User: The target is the ParE toxin of the parDE type II toxin-antitoxin system from Flavobacteriales.

Target sequence: MAFRVRLSIDAHRELKKAKCFYEAMDKKMEFLIDFDEHIEFLEQNPHLFQIHYRNVRIVHFKIFPYSLHYNIIDGTVTVLNIIRQSQSF

Starting minibinder: QLFEFERFPAPDPELTAVILFLREIRRTPGLSSAKARRLFDAFRREAAAFFRNNPGYSADGDEEGNPISPELREALVELMEEVLRRL

Co-folded model of the target and the binder:
Amino acid sequence: MAFRVRLSIDAHRELKKAKCFYEAMDKKMEFLIDFDEHIEFLEQNPHLFQIHYRNVRIVHFKIFPYSLHYNIIDGTVTVLNIIRQSQSF
Amino acid sequence: QLFEFERFPAPDPELTAVILFLREIRRTPGLSSAKARRLFDAFRREAAAFFRNNPGYSADGDEEGNPISPELREALVELMEEVLRRL
């Protein structure tokens, strides 16, 4: 049982920015692998991650400091944004 | 079929195709890391050339994230298979 996963315009824009950043660091392929592995998780088990606020769920990347913020509506997962984890502490 | 172009329809079908190709080479048994990188880079170049030569397809994954059209999907599948056959 697989969910349809789509990216919002904002999420897609952030993906392109991150891709360009990691291309300059020669880590584009590794970044896209981390991203795609988490898209695969959302296709299979999007309910595994708890709702944080206003029906938004969050999943964190394994290697790179990013998270996907998404919702689930009518069998479709919408990635609302891709947020770079910034530790301002 | 080899590729699931509906998984994240996006305004950038070129990036979508590159990510789906990456998933295919990751799933290919016996592929070394070096060869996987060469295939990935080759497909990136071929996809860029394809969209330069076919600018009308840039609108298929419009700004609202509509699905890649069946015609574009078939063209991208053929491109992916052709790249895999060259190596």

Expert: All structures and outcomes here come from computed models of the complex, not from measurements.

User: What does F40D do in the binder's second helix?

Expert: It ranks about the same, so the starting design remains the current lead. Binder Phe40 rests against target Lys28, Met29 and Leu32, whereas the smaller, charged Asp40 reaches only Met29. The ring's extra packing appears to be dispensable.

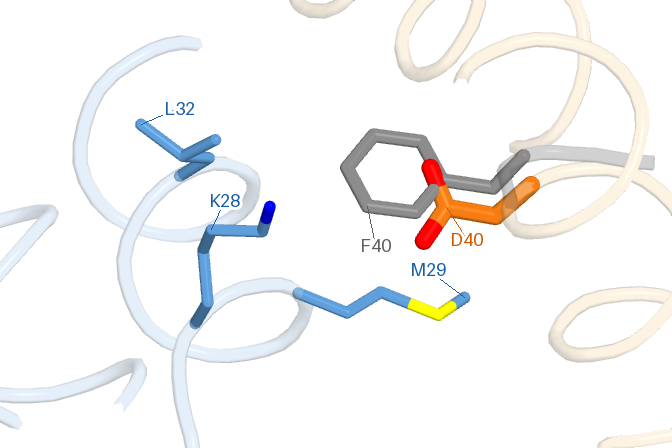
F40D is shown with target Lys28, Met29 and Leu32, with the old side chain gray, the new one orange and target residues blue. Here and below, any dashes link polar atoms that lie close in one sampled model; the description keeps to bonds found in a majority of the models.

User: How about E6G, in the binder's opening loop?

Expert: The ranking is essentially unchanged, and the change is not kept. Glycine gives up the salt bridge from Glu6 to target Arg4, and binder Arg44 stops leaning on target Lys28. A charge pair on a loop may add little because water competes for both partners.

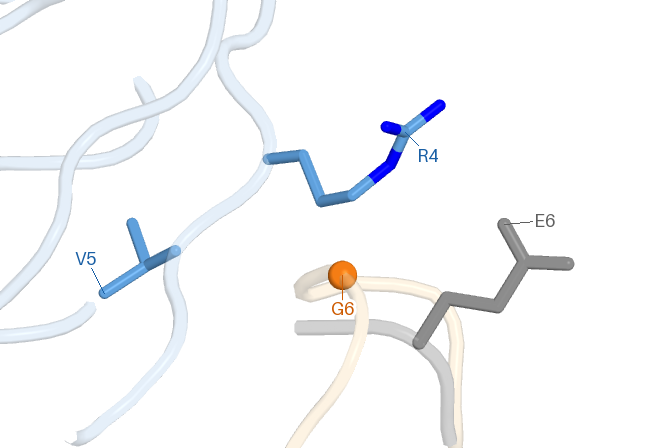
E6G is shown with target Arg4 and Val5.

User: What happens with S33Y, in the second helix?

Expert: The calculation favors it, and this variant becomes the current lead. Ser33 has no lasting contact with the target, while Tyr33 lies against target Met29 and Glu30 and hydrogen-bonds to Glu30. Tyrosine probably helps by spanning a gap that serine cannot, offering both a ring for packing and a polar tip.

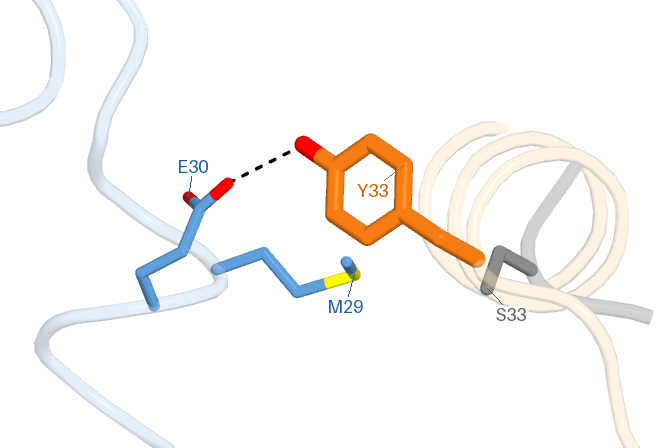
S33Y is shown with target Met29 and Glu30.

User: And R37P, a turn further along that helix?

Expert: It ranks far worse than the current lead, so Arg37 stays. The arginine forms a salt bridge with target Asp26 and sits against Met29; with proline, the binder cannot be placed reliably. Proline removes the charge and tends to break helices, and either effect could be responsible.

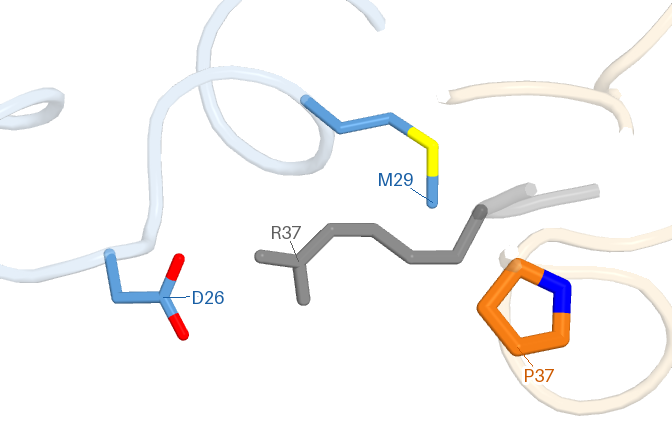
R37P is laid onto the earlier design's pose, beside target Asp26 and Met29.

User: How does F3M fare, near the binder's N-terminus?

Expert: It ranks about level and is not carried forward. Neither side chain holds a contact with the target from this loop position. The binder shifts, bringing its Phe8 against target Arg6 and its Pro9 against target Ile9, with no evident benefit.

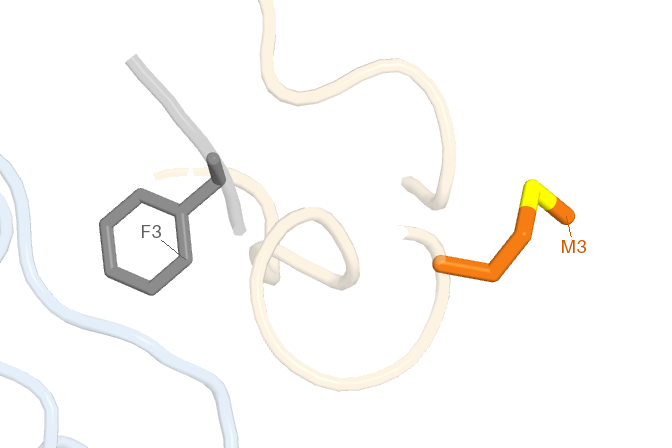
F3M is shown with the old binder laid onto the new pose and no target residue close enough to draw.

User: What about Q1G, at the start of the chain?

Expert: The calculation is indifferent, and the current lead stands. Neither Gln1 nor Gly1 engages the target consistently, which suggests that this end of the loop has little part in the interface.

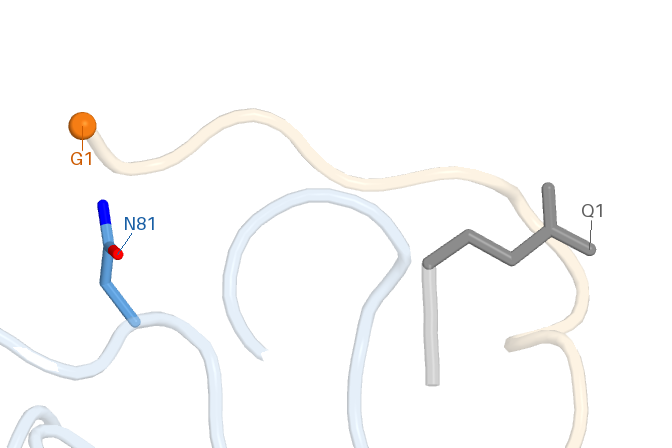
Q1G is shown with target Asn81, with the old binder laid onto the new pose.

User: What does R23G do in the binder's first helix?

Expert: It ranks worse and is dropped. Arg23 lies along target Asp36 and Glu40 and forms salt bridges with Asp36 and Glu43, while glycine only grazes Asp36. Binder Ile19 also loses contact with Asp36, and binder Arg27 loses its salt bridge to Glu40. The likely cost is poorer pairing with this acidic stretch of target helix.

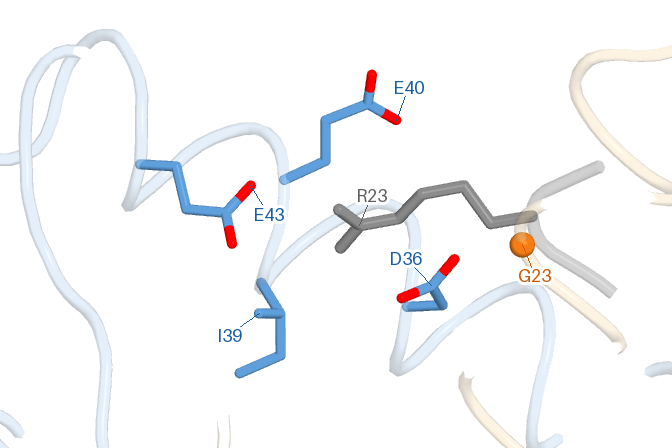
R23G is shown with target Asp36, Ile39, Glu40 and Glu43.

User: How does I19K, in the same helix, compare?

Expert: It is strongly disfavored, so Ile19 is retained. Isoleucine nestles against target Leu32, Phe35 and Asp36, and the lysine variant yields no trustworthy arrangement of the complex. Although Asp36 offers an opposite charge, burying lysine beside leucine and phenylalanine is probably too costly.

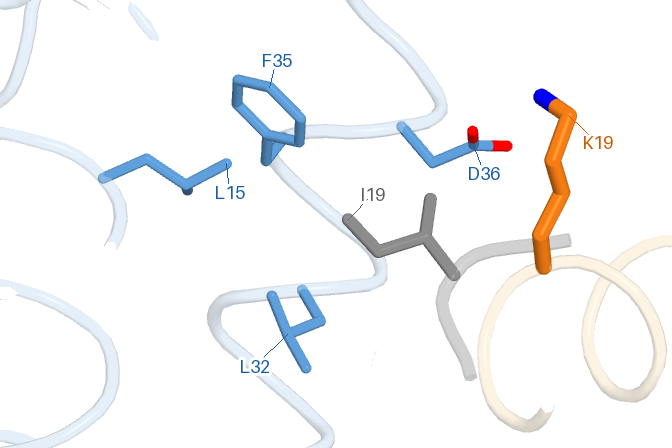
I19K is shown with target Leu15, Leu32, Phe35 and Asp36.

User: Back at binder position 23, what about R23I?

Expert: This variant ranks far worse and is set aside. Isoleucine cannot replace arginine's salt bridges to target Asp36 and Glu43, and the binder's placement becomes too uncertain to read new contacts. A branched, nonpolar side chain seems a poor match for carboxylates, which need water or polar partners.

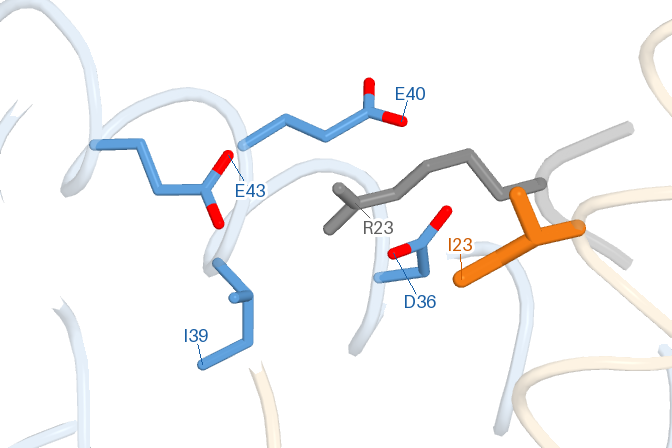
R23I is shown with target Asp36, Ile39, Glu40 and Glu43.

User: And R23K?

Expert: It ranks far worse despite keeping the charge, so Arg23 stays. Lys23 still touches target Asp36 and forms salt bridges with Asp36 and Glu40, but the Glu43 bridge and the packing on Glu40 are gone. The binder also shifts: its Ile19 leaves target Leu32, and its Phe8 meets target Arg6 and Ser8. Arginine's longer reach and broad, flat charged group may hold an alignment that lysine cannot.

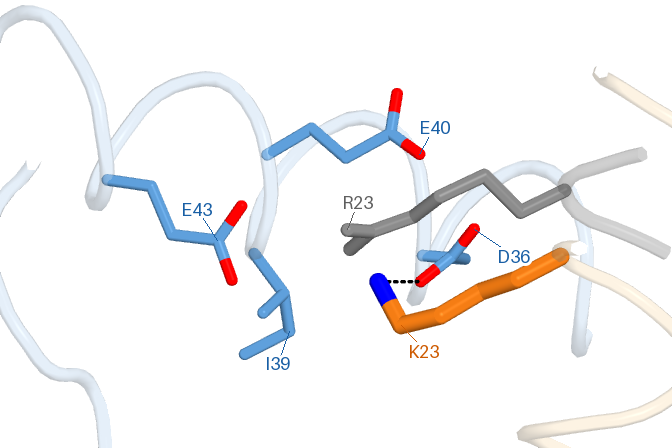
R23K is shown with target Asp36, Ile39, Glu40 and Glu43.

User: What happens with R26E, further along the first helix?

Expert: The calculation strongly disfavors it, and it is not kept. Arg26 rests on target Ile33 and Glu37 and forms salt bridges with Asp36, Glu37 and Glu40. Glu26 holds no contact, presumably because those acids repel it. The binder moves, so that its Asp12 trades target Lys16 for Lys19, its Glu14 also pairs with Lys19, and its Leu15 leaves target Leu15 and Lys19.

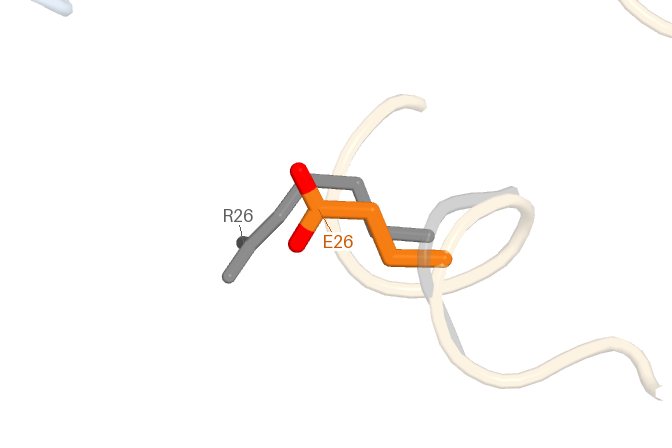
R26E is shown with the old binder laid onto the new pose and no target residue close enough to draw.

User: How does R26N do?

Expert: It ranks far worse, leaving the current lead in place. Asn26 hydrogen-bonds to target Glu37 but has none of arginine's salt bridges or packing. Since a neutral residue also fares badly, simply avoiding repulsion appears insufficient here.

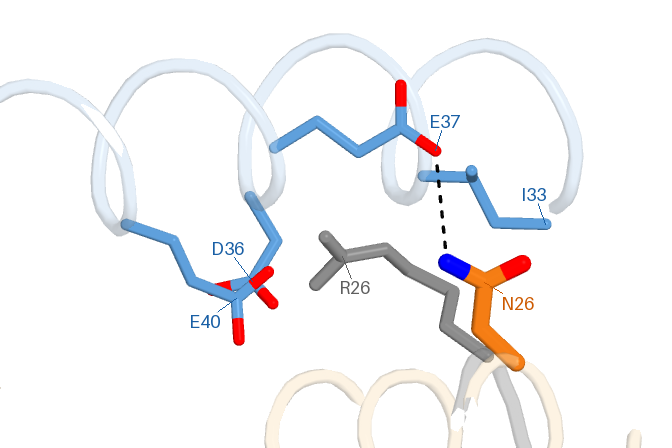
R26N is shown with target Ile33, Asp36, Glu37 and Glu40.

User: What about R44L, in the second helix?

Expert: It is heavily disfavored, and Arg44 remains. The arginine forms a salt bridge with target Glu23 while sitting near the like charge of target Lys28. Leucine would remove both interactions, and the model finds no dependable placement for this variant. The attraction may matter more than the repulsion, though there are no new contacts to confirm that.

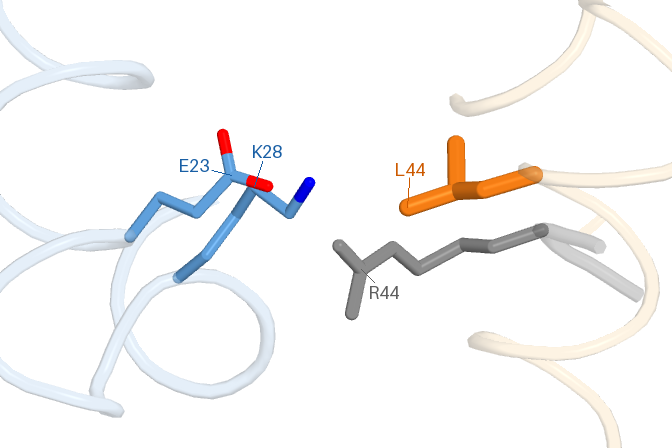
R44L is shown with target Glu23 and Lys28.

User: How does R23Q fare in the first helix?

Expert: It ranks far worse and is discarded. Gln23 touches and hydrogen-bonds to target Asp36 but cannot form arginine's salt bridges. Binder Ile19 loses its packing on Asp36, Tyr33 its packing on target Glu30, and Arg27 its bridge to target Glu40. New salt bridges, from binder Arg37 to Glu30 and binder Asp60 to target Lys16, do not make up the difference. The position seems to need arginine specifically, although the contacts do not explain why glycine costs less than the larger replacements.

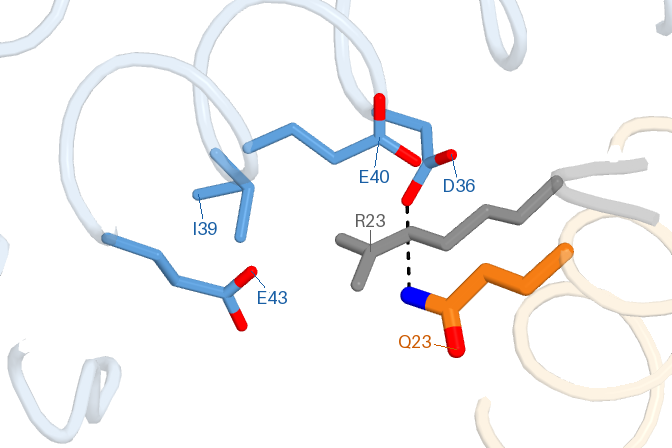
R23Q is shown with target Asp36, Ile39, Glu40 and Glu43.

User: What does F3G do in the opening loop?

Expert: The ranking hardly moves, so the current lead keeps Phe3. Neither residue has a stable target contact. Together with the methionine variant, this suggests that side-chain size matters little here.

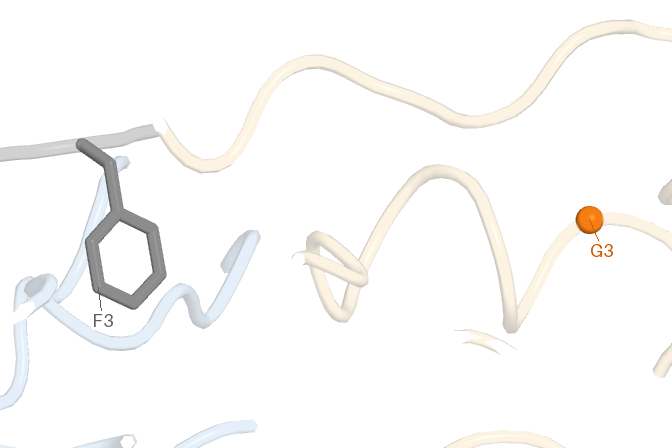
F3G is shown with the old binder laid onto the new pose and no target residue close enough to draw.

User: And R26H, in the first helix?

Expert: It ranks worse, and Arg26 is kept. His26 preserves the packing against target Ile33 and hydrogen-bonds to Glu37, but the salt bridges disappear. Staying against Ile33 may be why histidine costs less than asparagine or glutamate.

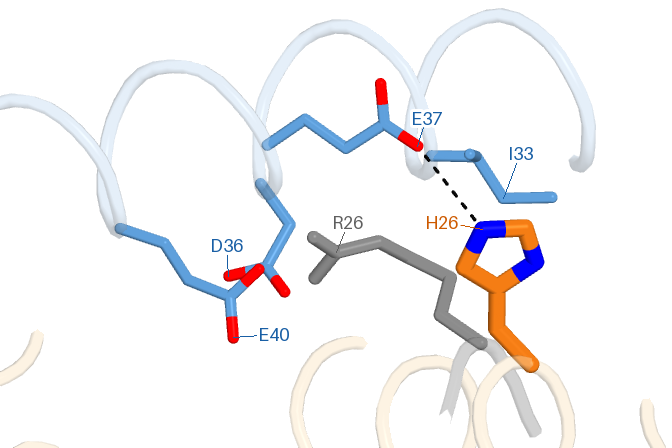
R26H is shown with target Ile33, Asp36, Glu37 and Glu40.

User: What about V18Q, also in the first helix?

Expert: It ranks better and joins S33Y in the current lead. Val18 only brushes target Leu32, whereas Gln18 hydrogen-bonds to target Lys28, and binder Phe40 comes away from that lysine. A longer, polar side chain plausibly suits this spot because it can reach a charged partner beside the hydrophobic patch, while giving up little packing of its own.

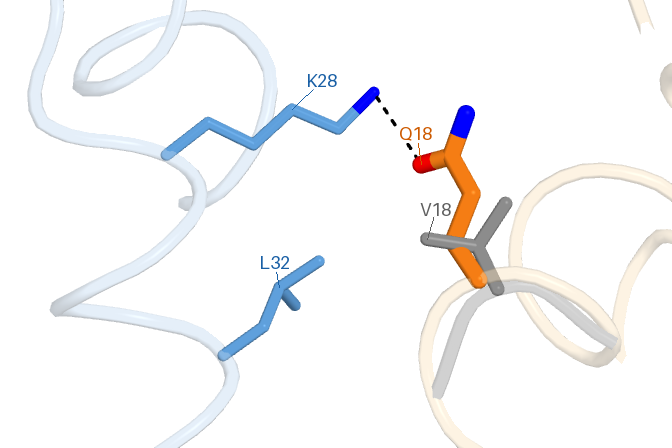
V18Q is shown with target Lys28 and Leu32.

User: How does P11M fare, in the loop before the first helix?

Expert: It ranks about the same and is not adopted. Pro11 makes only glancing contact with target His12, while Met11 settles against His12 and Leu15 of the target. The contacts do not explain why the added packing brings no gain.

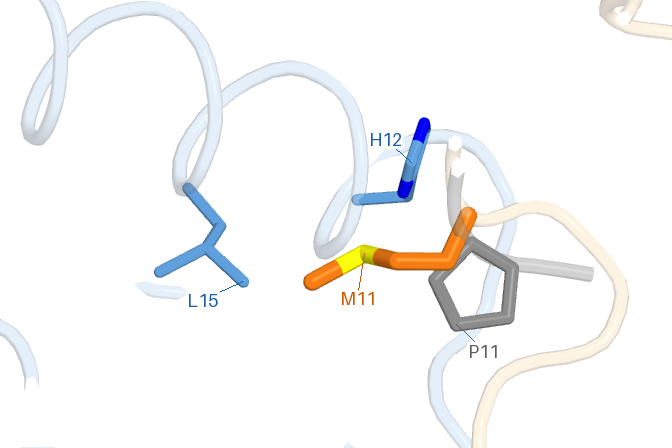
P11M is shown with target His12 and Leu15.

User: Which design is best overall?

Expert: The variant carrying S33Y+V18Q, which ranks far better than the starting design and has a confidently predicted interface.

Final sequence: QLFEFERFPAPDPELTAQILFLREIRRTPGLSYAKARRLFDAFRREAAAFFRNNPGYSADGDEEGNPISPELREALVELMEEVLRRL

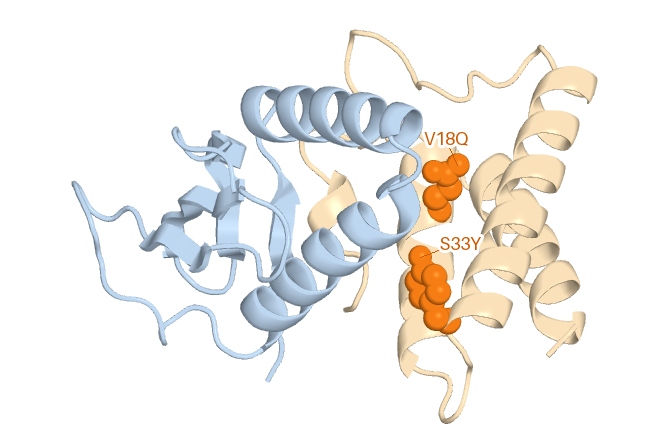
The whole final complex is shown with the target pale blue, the binder pale orange and the changed side chains, Gln18 and Tyr33, as orange spheres.

User: What does this target want from a binder?

Expert: The predictions favor a hydrophobic center flanked by arginines. On the binder's first helix, Leu15, Ile19 and Leu22 cover a patch formed by target Leu15, Met29, Leu32, Ile33 and Phe35. Of those binder positions, only 19 is varied, and lysine there is strongly disfavored. Beside them, binder Arg23 and Arg26 meet the target's acidic Asp36, Glu37, Glu40 and Glu43. Every replacement tried for these arginines ranks worse, even lysine at 23, so reach and shape probably matter along with charge.

On the second helix, the predictions favor keeping Arg44 opposite target Glu23 and Arg37 opposite target Asp26, though the evidence at 37 comes only from proline. The gains come from positions that start with little or no contact: tyrosine at 33 reaches target Met29 and Glu30, and glutamine at 18 reaches target Lys28. The changes tried at binder positions 1, 3, 6, 11 and 40 make little difference.

For predicted binding, the things to avoid are charge in the hydrophobic center, short, nonpolar or acidic side chains in place of the arginines facing the target's acids, and proline within a contacting helix.